Student: What surface of the target does this binder cover?

Tutor: The target is an N-terminal domain-containing protein from the Parcubacteria group. The binder, a helical miniprotein of 74 residues, covers a patch where a helix meets several strands and loops, mixing aromatic and charged side chains.

Student: Here is the target sequence: MKSLKEIMSGPSISGYTGSATTRDMVATEIERRWGKAEVKKYDPEQNTCLTFAKWLSLNFVVKKGEKAIKSVTFVEQKDAKGNVIKKIPRPVFLFYVKQIEPRKEKV

And here is the starting binder: QYEKELEELYNAVGKEVSPEVIEKIRRRLEEVEEKSPKKFEEIVEFAALSAKSKLDLFWDLLDYAHQFLNELEN

In silico complex, binder last:
Amino acid sequence: MKSLKEIMSGPSISGYTGSATTRDMVATEIERRWGKAEVKKYDPEQNTCLTFAKWLSLNFVVKKGEKAIKSVTFVEQKDAKGNVIKKIPRPVFLFYVKQIEPRKEKV
Amino acid sequence: QYEKELEELYNAVGKEVSPEVIEKIRRRLEEVEEKSPKKFEEIVEFAALSAKSKLDLFWDLLDYAHQFLNELEN
């Protein structure tokens, strides 16, 4: 486990895309929820299925009552030689673009 | 409790994250702690275990808190 100091000095890491497992889980759920026509539009290389934090950083929020698409990614812990010593499953909660609305300004 | 570490985190990200967003995560984490102190501790500990940067930690805390509260509301 990295210390807070090590995390603070590291690069910003975003993204969960590129995993075949995540793409399959998302596509399956998009088809289940919105049908075959919608899943045909889904492109994992586009930013149309993102975490809540990522949507918020783009000035979008999740509509009330929307349920996340659940997936998983793995965080690798490495030794001093760079060898992977274990993989820790990290739950990922994604929202598809149909679940999102522009963030409204207060006041 | 993680109050000291969280305040250090908010100060550290304050140059890159707007005060409004920081306040949103603060309120979300307070809501999680009120509804379940056990879940609050699990979220903070798990995010710290997996985070690769303090920005990642901050955003992960938001994601996990939002998910827990969203499941309760739905």

Tutor: All the structures and binding changes we discuss are computed predictions, not observations.

Student: Does swapping binder Leu62 to Glu outperform the start?

Tutor: No, it is predicted to underperform. Leu62, in the fourth helix, rests against target Phe52 and Ala53. A charge probably suits that nonpolar spot poorly, though the mutant has no reliable modelled placement to confirm it.

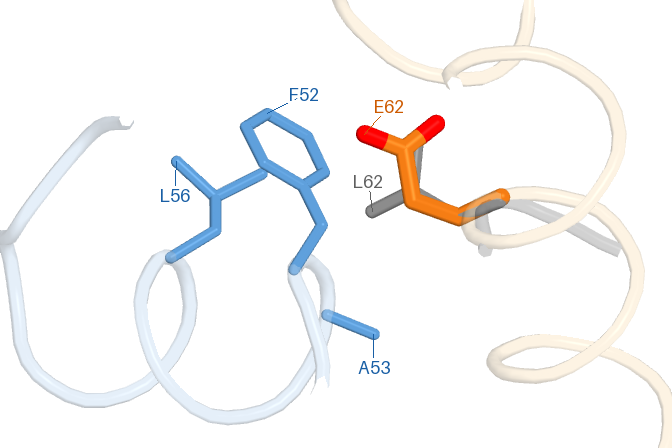
Leu62 to Glu, with the old side chain gray, the new one orange, and target Phe52, Ala53 and Leu56 blue. In every panel, a dashed line is a polar contact in that particular model; only those that persist from model to model count as bonds in the text.

Student: Would binder Asn70 to Tyr hurt binding?

Tutor: Yes, it's predicted to hurt. Asn70, late in the fourth helix, hydrogen-bonds to the backbone of target Glu66. The mutant's placement is uncertain, but a bulky ring is unlikely to reproduce that short amide's bond.

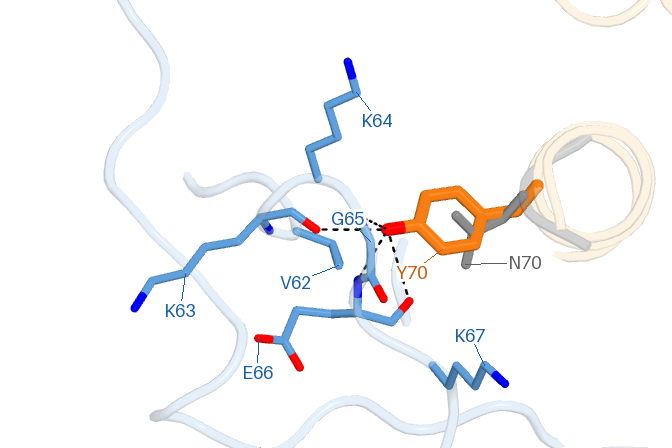
Asn70 to Tyr, near target Val62, Gly65 and Glu66.

Student: Is binding preserved with binder Asp60 to Glu and Leu62 to Ile together?

Tutor: No, predicted binding drops. Asp60, also in the fourth helix, forms a salt bridge with target Arg90, while Leu62 meets target Phe52 and Ala53. Extra length or altered branching could disturb these contacts, but no dependable structure emerges, and neither swap can be blamed alone.

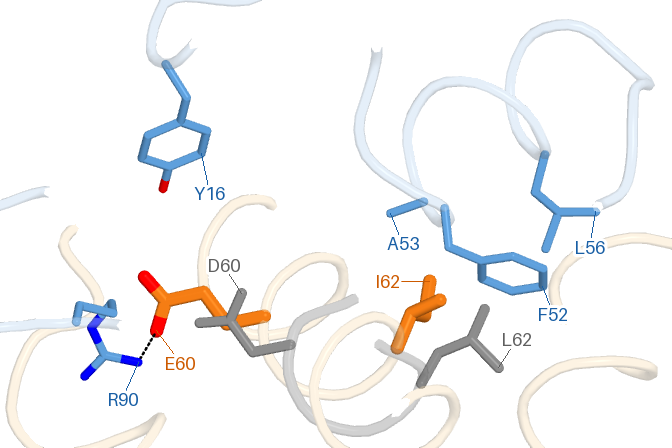
Asp60 to Glu and Leu62 to Ile, with target Phe52, Ala53 and Arg90.

Student: Does binder Tyr64 to Gln beat the running best?

Tutor: No, it ranks lower in the predictions. Tyr64 leans from the fourth helix onto target Phe93. Where glutamine would sit is unclear, but losing the contact between two rings is a plausible cost.

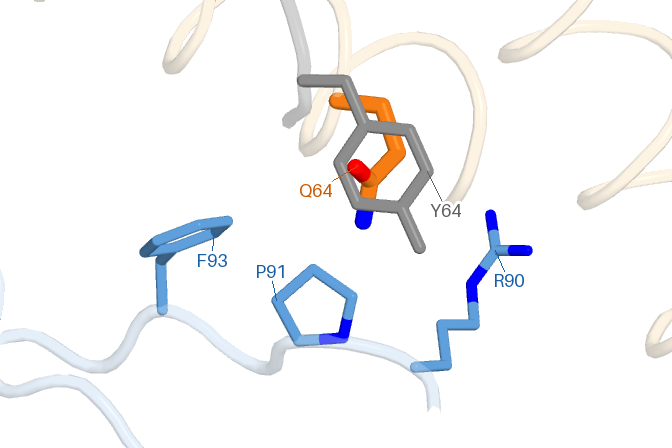
Tyr64 to Gln, beside target Arg90, Pro91 and Phe93.

Student: Would binder His66 to Val weaken its hold?

Tutor: Yes, that is the prediction. His66, on the same helix, lies against target Phe52 and Phe95. The mutant cannot be placed with confidence; valine may be too short to replace a flat ring there.

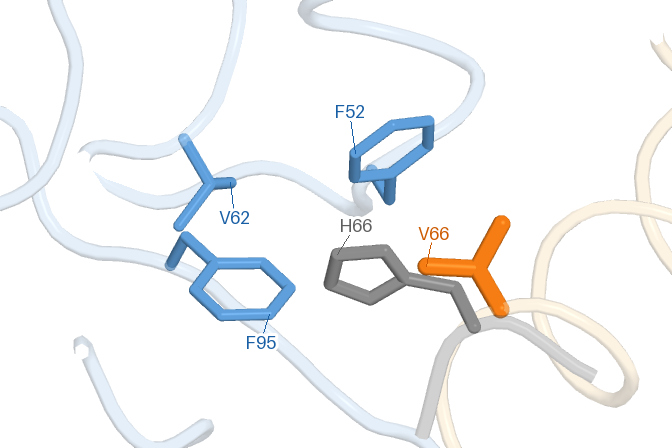
His66 to Val, with target Phe52, Val62 and Phe95.

Student: Does binding survive binder Lys52 to Val?

Tutor: Yes, predicted binding is essentially preserved. This loop lysine only grazes target Val75. Valine meets target Tyr16 instead, while binder Ser50 loses contact with target Arg90, so gain and loss may cancel. The start remains the running best.

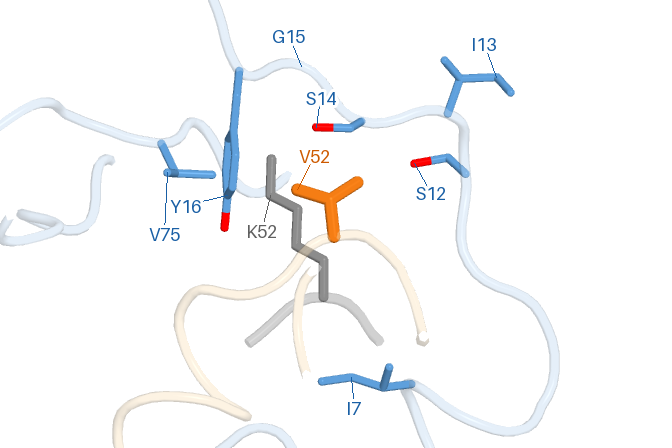
Lys52 to Val, near target Tyr16 and Val75.

Student: Is it fair to say binder His66 to Met outperforms the running best?

Tutor: No, it is expected to underperform. The mutant has no trustworthy pose, but a flexible chain may match target Phe52 and Phe95 less well than histidine's ring does.

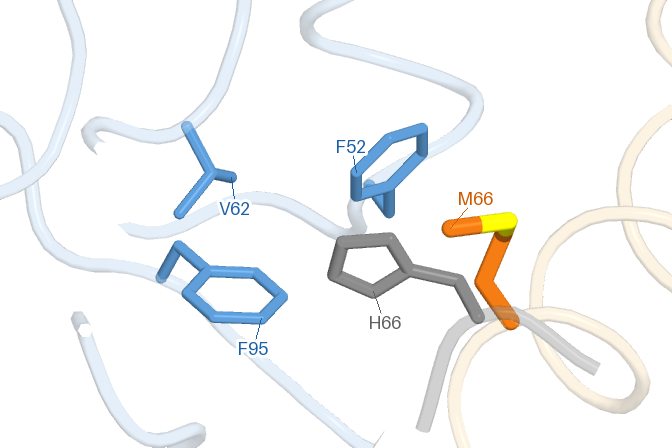
His66 to Met, with target Phe52, Val62 and Phe95.

Student: Would binder Asp63 to Val hurt?

Tutor: Yes, the predicted loss is large. From the fourth helix, Asp63 hydrogen-bonds to the backbone of target Phe52 and Ala53. Aspartate suits the exposed amide groups at the start of a helix. Valine's side chain cannot accept such bonds, which may be why no convincing complex emerges.

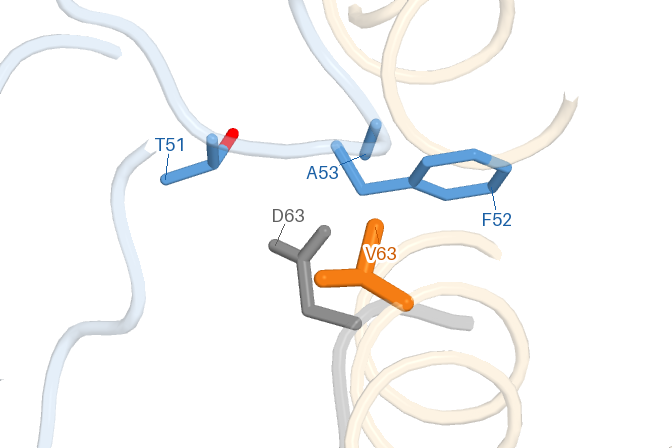
Asp63 to Val, laid onto the earlier design's pose beside target Thr51, Phe52 and Ala53.

Student: Is binding preserved with binder Asp60 to Gln?

Tutor: Preserved and improved, the predictions say. The salt bridge to target Arg90 gives way to a hydrogen bond and packing against that arginine. A longer, neutral amide may fit alongside it better. This mutant becomes the running best.

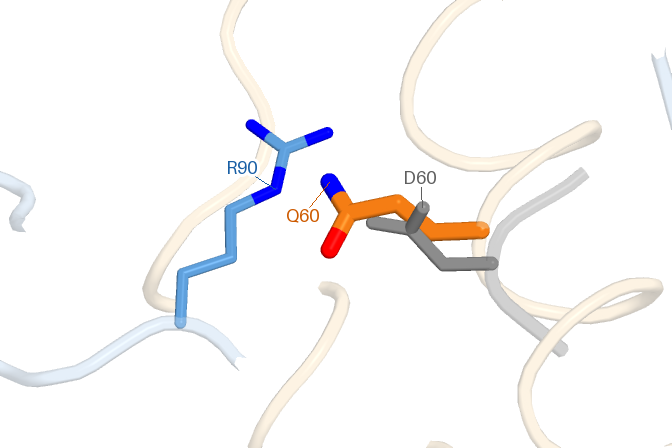
Asp60 to Gln, beside target Arg90.

Student: Does adding binder Asp63 to Thr outperform that design?

Tutor: No, it is predicted to do far worse. Here Asp63 touches target Ala53 and bonds to its backbone. The mutant's placement is unresolved, but a hydroxyl seems a poor substitute for the carboxylate.

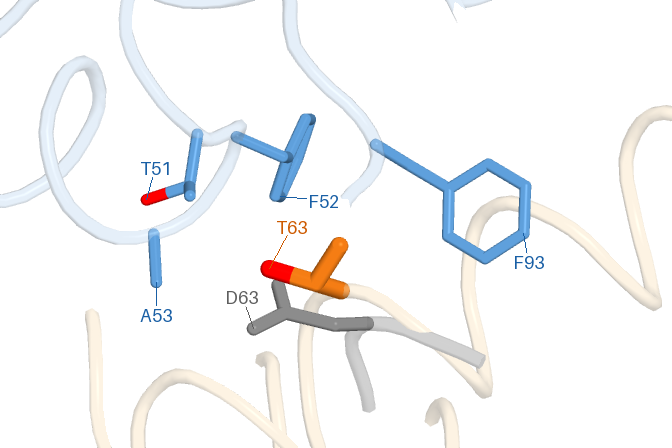
Asp63 to Thr, with target Thr51, Phe52, Ala53 and Phe93.

Student: Would binder Ser50 to Thr plus Leu62 to Gly hurt?

Tutor: No, the pair is predicted to help, and both carry forward. In the third helix, Ser50 only brushes target Val75 and Arg90, whereas Thr50 packs against target Ile88 and makes a backbone hydrogen bond to Arg90. Gly62 gives up most of leucine's contact, just skimming target Phe52.

Elsewhere, binder Ile25 reaches target Leu56 and binder Trp59 reaches target Ser57, while binder Tyr64 loses a hydrogen bond to the backbone of target Pro91. The binder may settle differently, but neither swap can take sole credit.

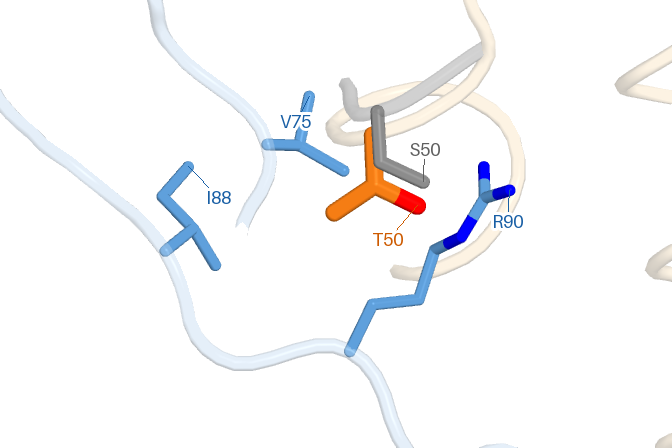
Ser50 to Thr, with target Val75, Ile88 and Arg90.

Student: Does binding hold up with binder Lys24 to Ile?

Tutor: It does, and is predicted to improve, giving a new running best. In the second helix, Lys24 touches target Leu56; isoleucine touches both Leu56 and target Arg103. A nonpolar side chain probably suits the leucine and avoids like charges near the arginine. Binder Tyr64 regains its bond to target Pro91, though binder Thr50 leaves target Ile88.

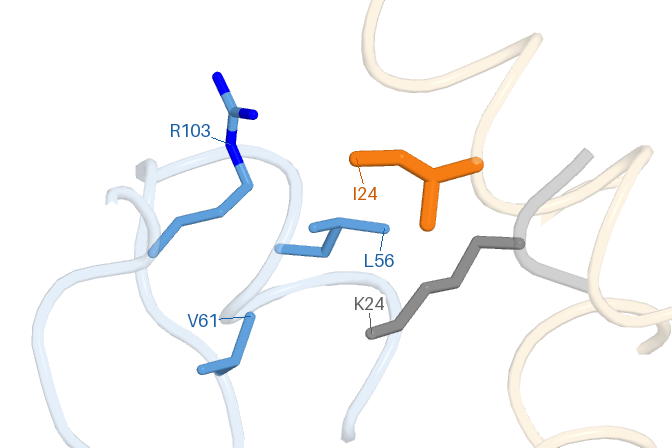
Lys24 to Ile, with target Leu56, Val61 and Arg103.

Student: Does binder Leu57 to Ile outperform the running best?

Tutor: No, predicted performance is on par, so leucine stays. This fourth-helix residue touches target Leu4, while isoleucine makes no lasting contact, suggesting that the interaction contributes little.

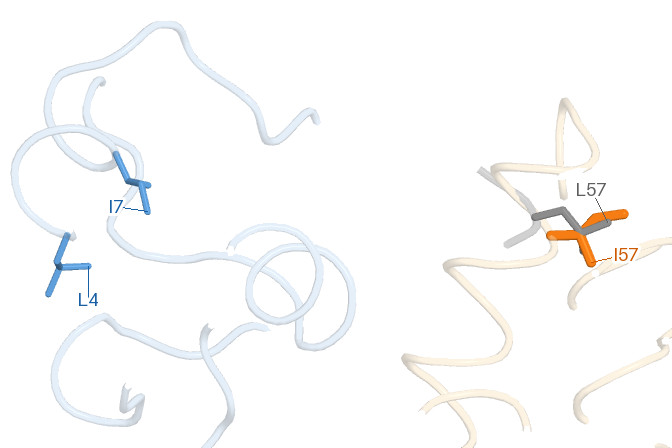
Leu57 to Ile, near target Leu4 and Ile7.

Student: Would binder Trp59 to Phe hurt?

Tutor: No, it is expected to help, and it is kept. In the fourth helix, tryptophan contacts target Ala53 and Ser57; phenylalanine contacts target Ala53 and Lys54. Binder Arg28 also gains contact with target Phe52. The smaller ring may let the surfaces fit more snugly.

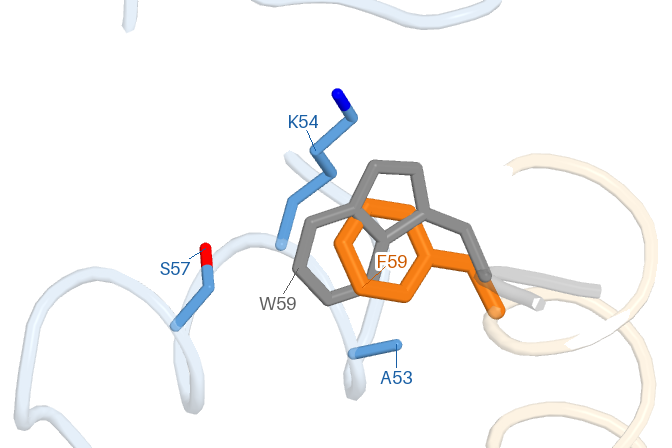
Trp59 to Phe, with target Ala53, Lys54 and Ser57.

Student: Is binding preserved with binder Phe59 to Tyr?

Tutor: Yes, it is essentially unchanged in the predictions. Both rings meet target Ala53 and Lys54, although binder Arg28 loses target Phe52. The hydroxyl brings no apparent benefit, and Phe59 stays.

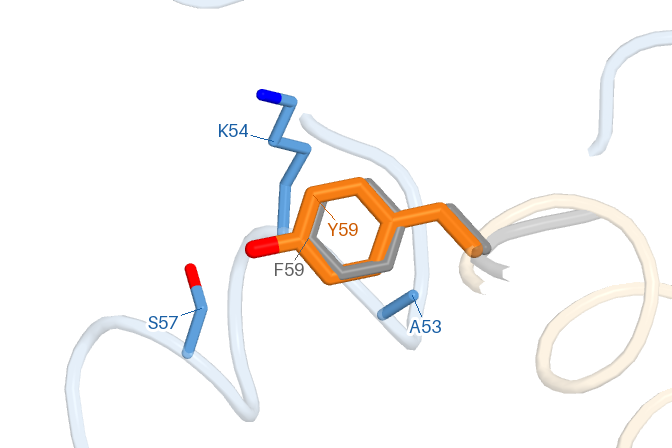
Phe59 to Tyr, with target Ala53, Lys54 and Ser57.

Student: In this background, does binder His66 to Met beat the running best?

Tutor: No, it is predicted to underperform. Methionine keeps the contact with target Phe52 but misses target Phe95, and binder Arg28 also parts from Phe52. That supports the idea that histidine's ring spans both aromatics better.

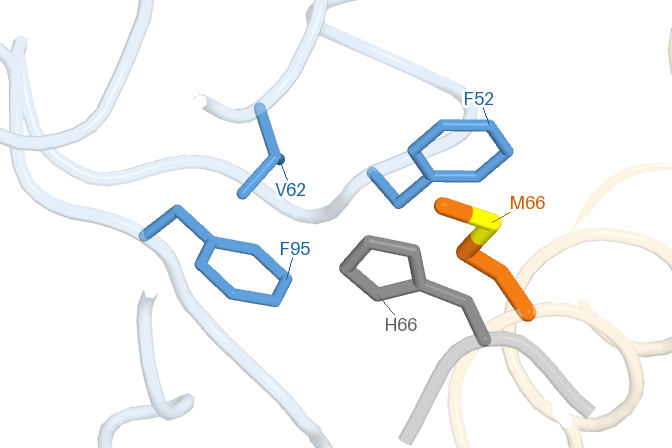
His66 to Met, beside target Phe52, Val62 and Phe95.

Student: Which design ranks best overall?

Tutor: The one combining Lys24 to Ile, Ser50 to Thr, Trp59 to Phe, Asp60 to Gln and Leu62 to Gly, which is predicted to bind far better than the start, with a confidently modelled interface.

Its sequence is: QYEKELEELYNAVGKEVSPEVIEIIRRRLEEVEEKSPKKFEEIVEFAALTAKSKLDLFFQLGDYAHQFLNELEN

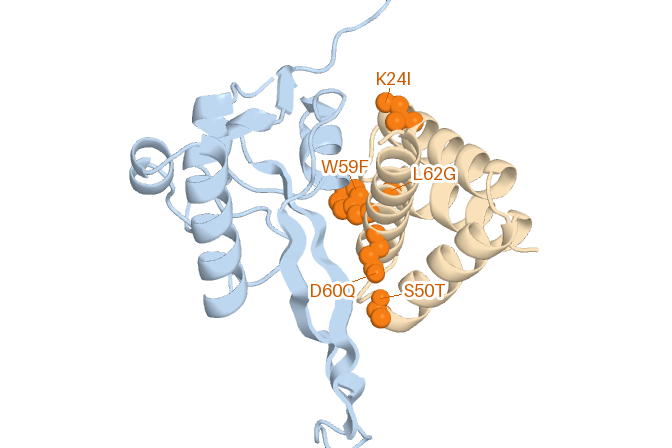
The whole final complex, with the target pale blue, the binder pale orange and side chains that differ from the start as orange spheres.

Student: So what does this target want from a binder?

Tutor: The predictions favor an interface built around the binder's fourth helix. Its Asp63 bonds to target Thr51 and the backbone of Phe52 and Ala53. Rings at binder positions 64 and 66 meet the target's phenylalanines, and a small amide at 70 reaches the backbone of target Glu66. Glutamine is preferred to aspartate at 60, beside target Arg90, which has a salt bridge with binder Asp56 in the best design. At 59, phenylalanine or tyrosine serves well.

They also favor nonpolar binder residues at 21, 24 and 25 around target Leu56, with binder Phe46 and Leu49 covering target Ile88. Binder Thr50 and Gly62 are supported only as a pair.

On the binder, they argue against glutamate at 62, glutamine at 64, valine or methionine at 66, tyrosine at 70 and, above all, valine or threonine in place of Asp63.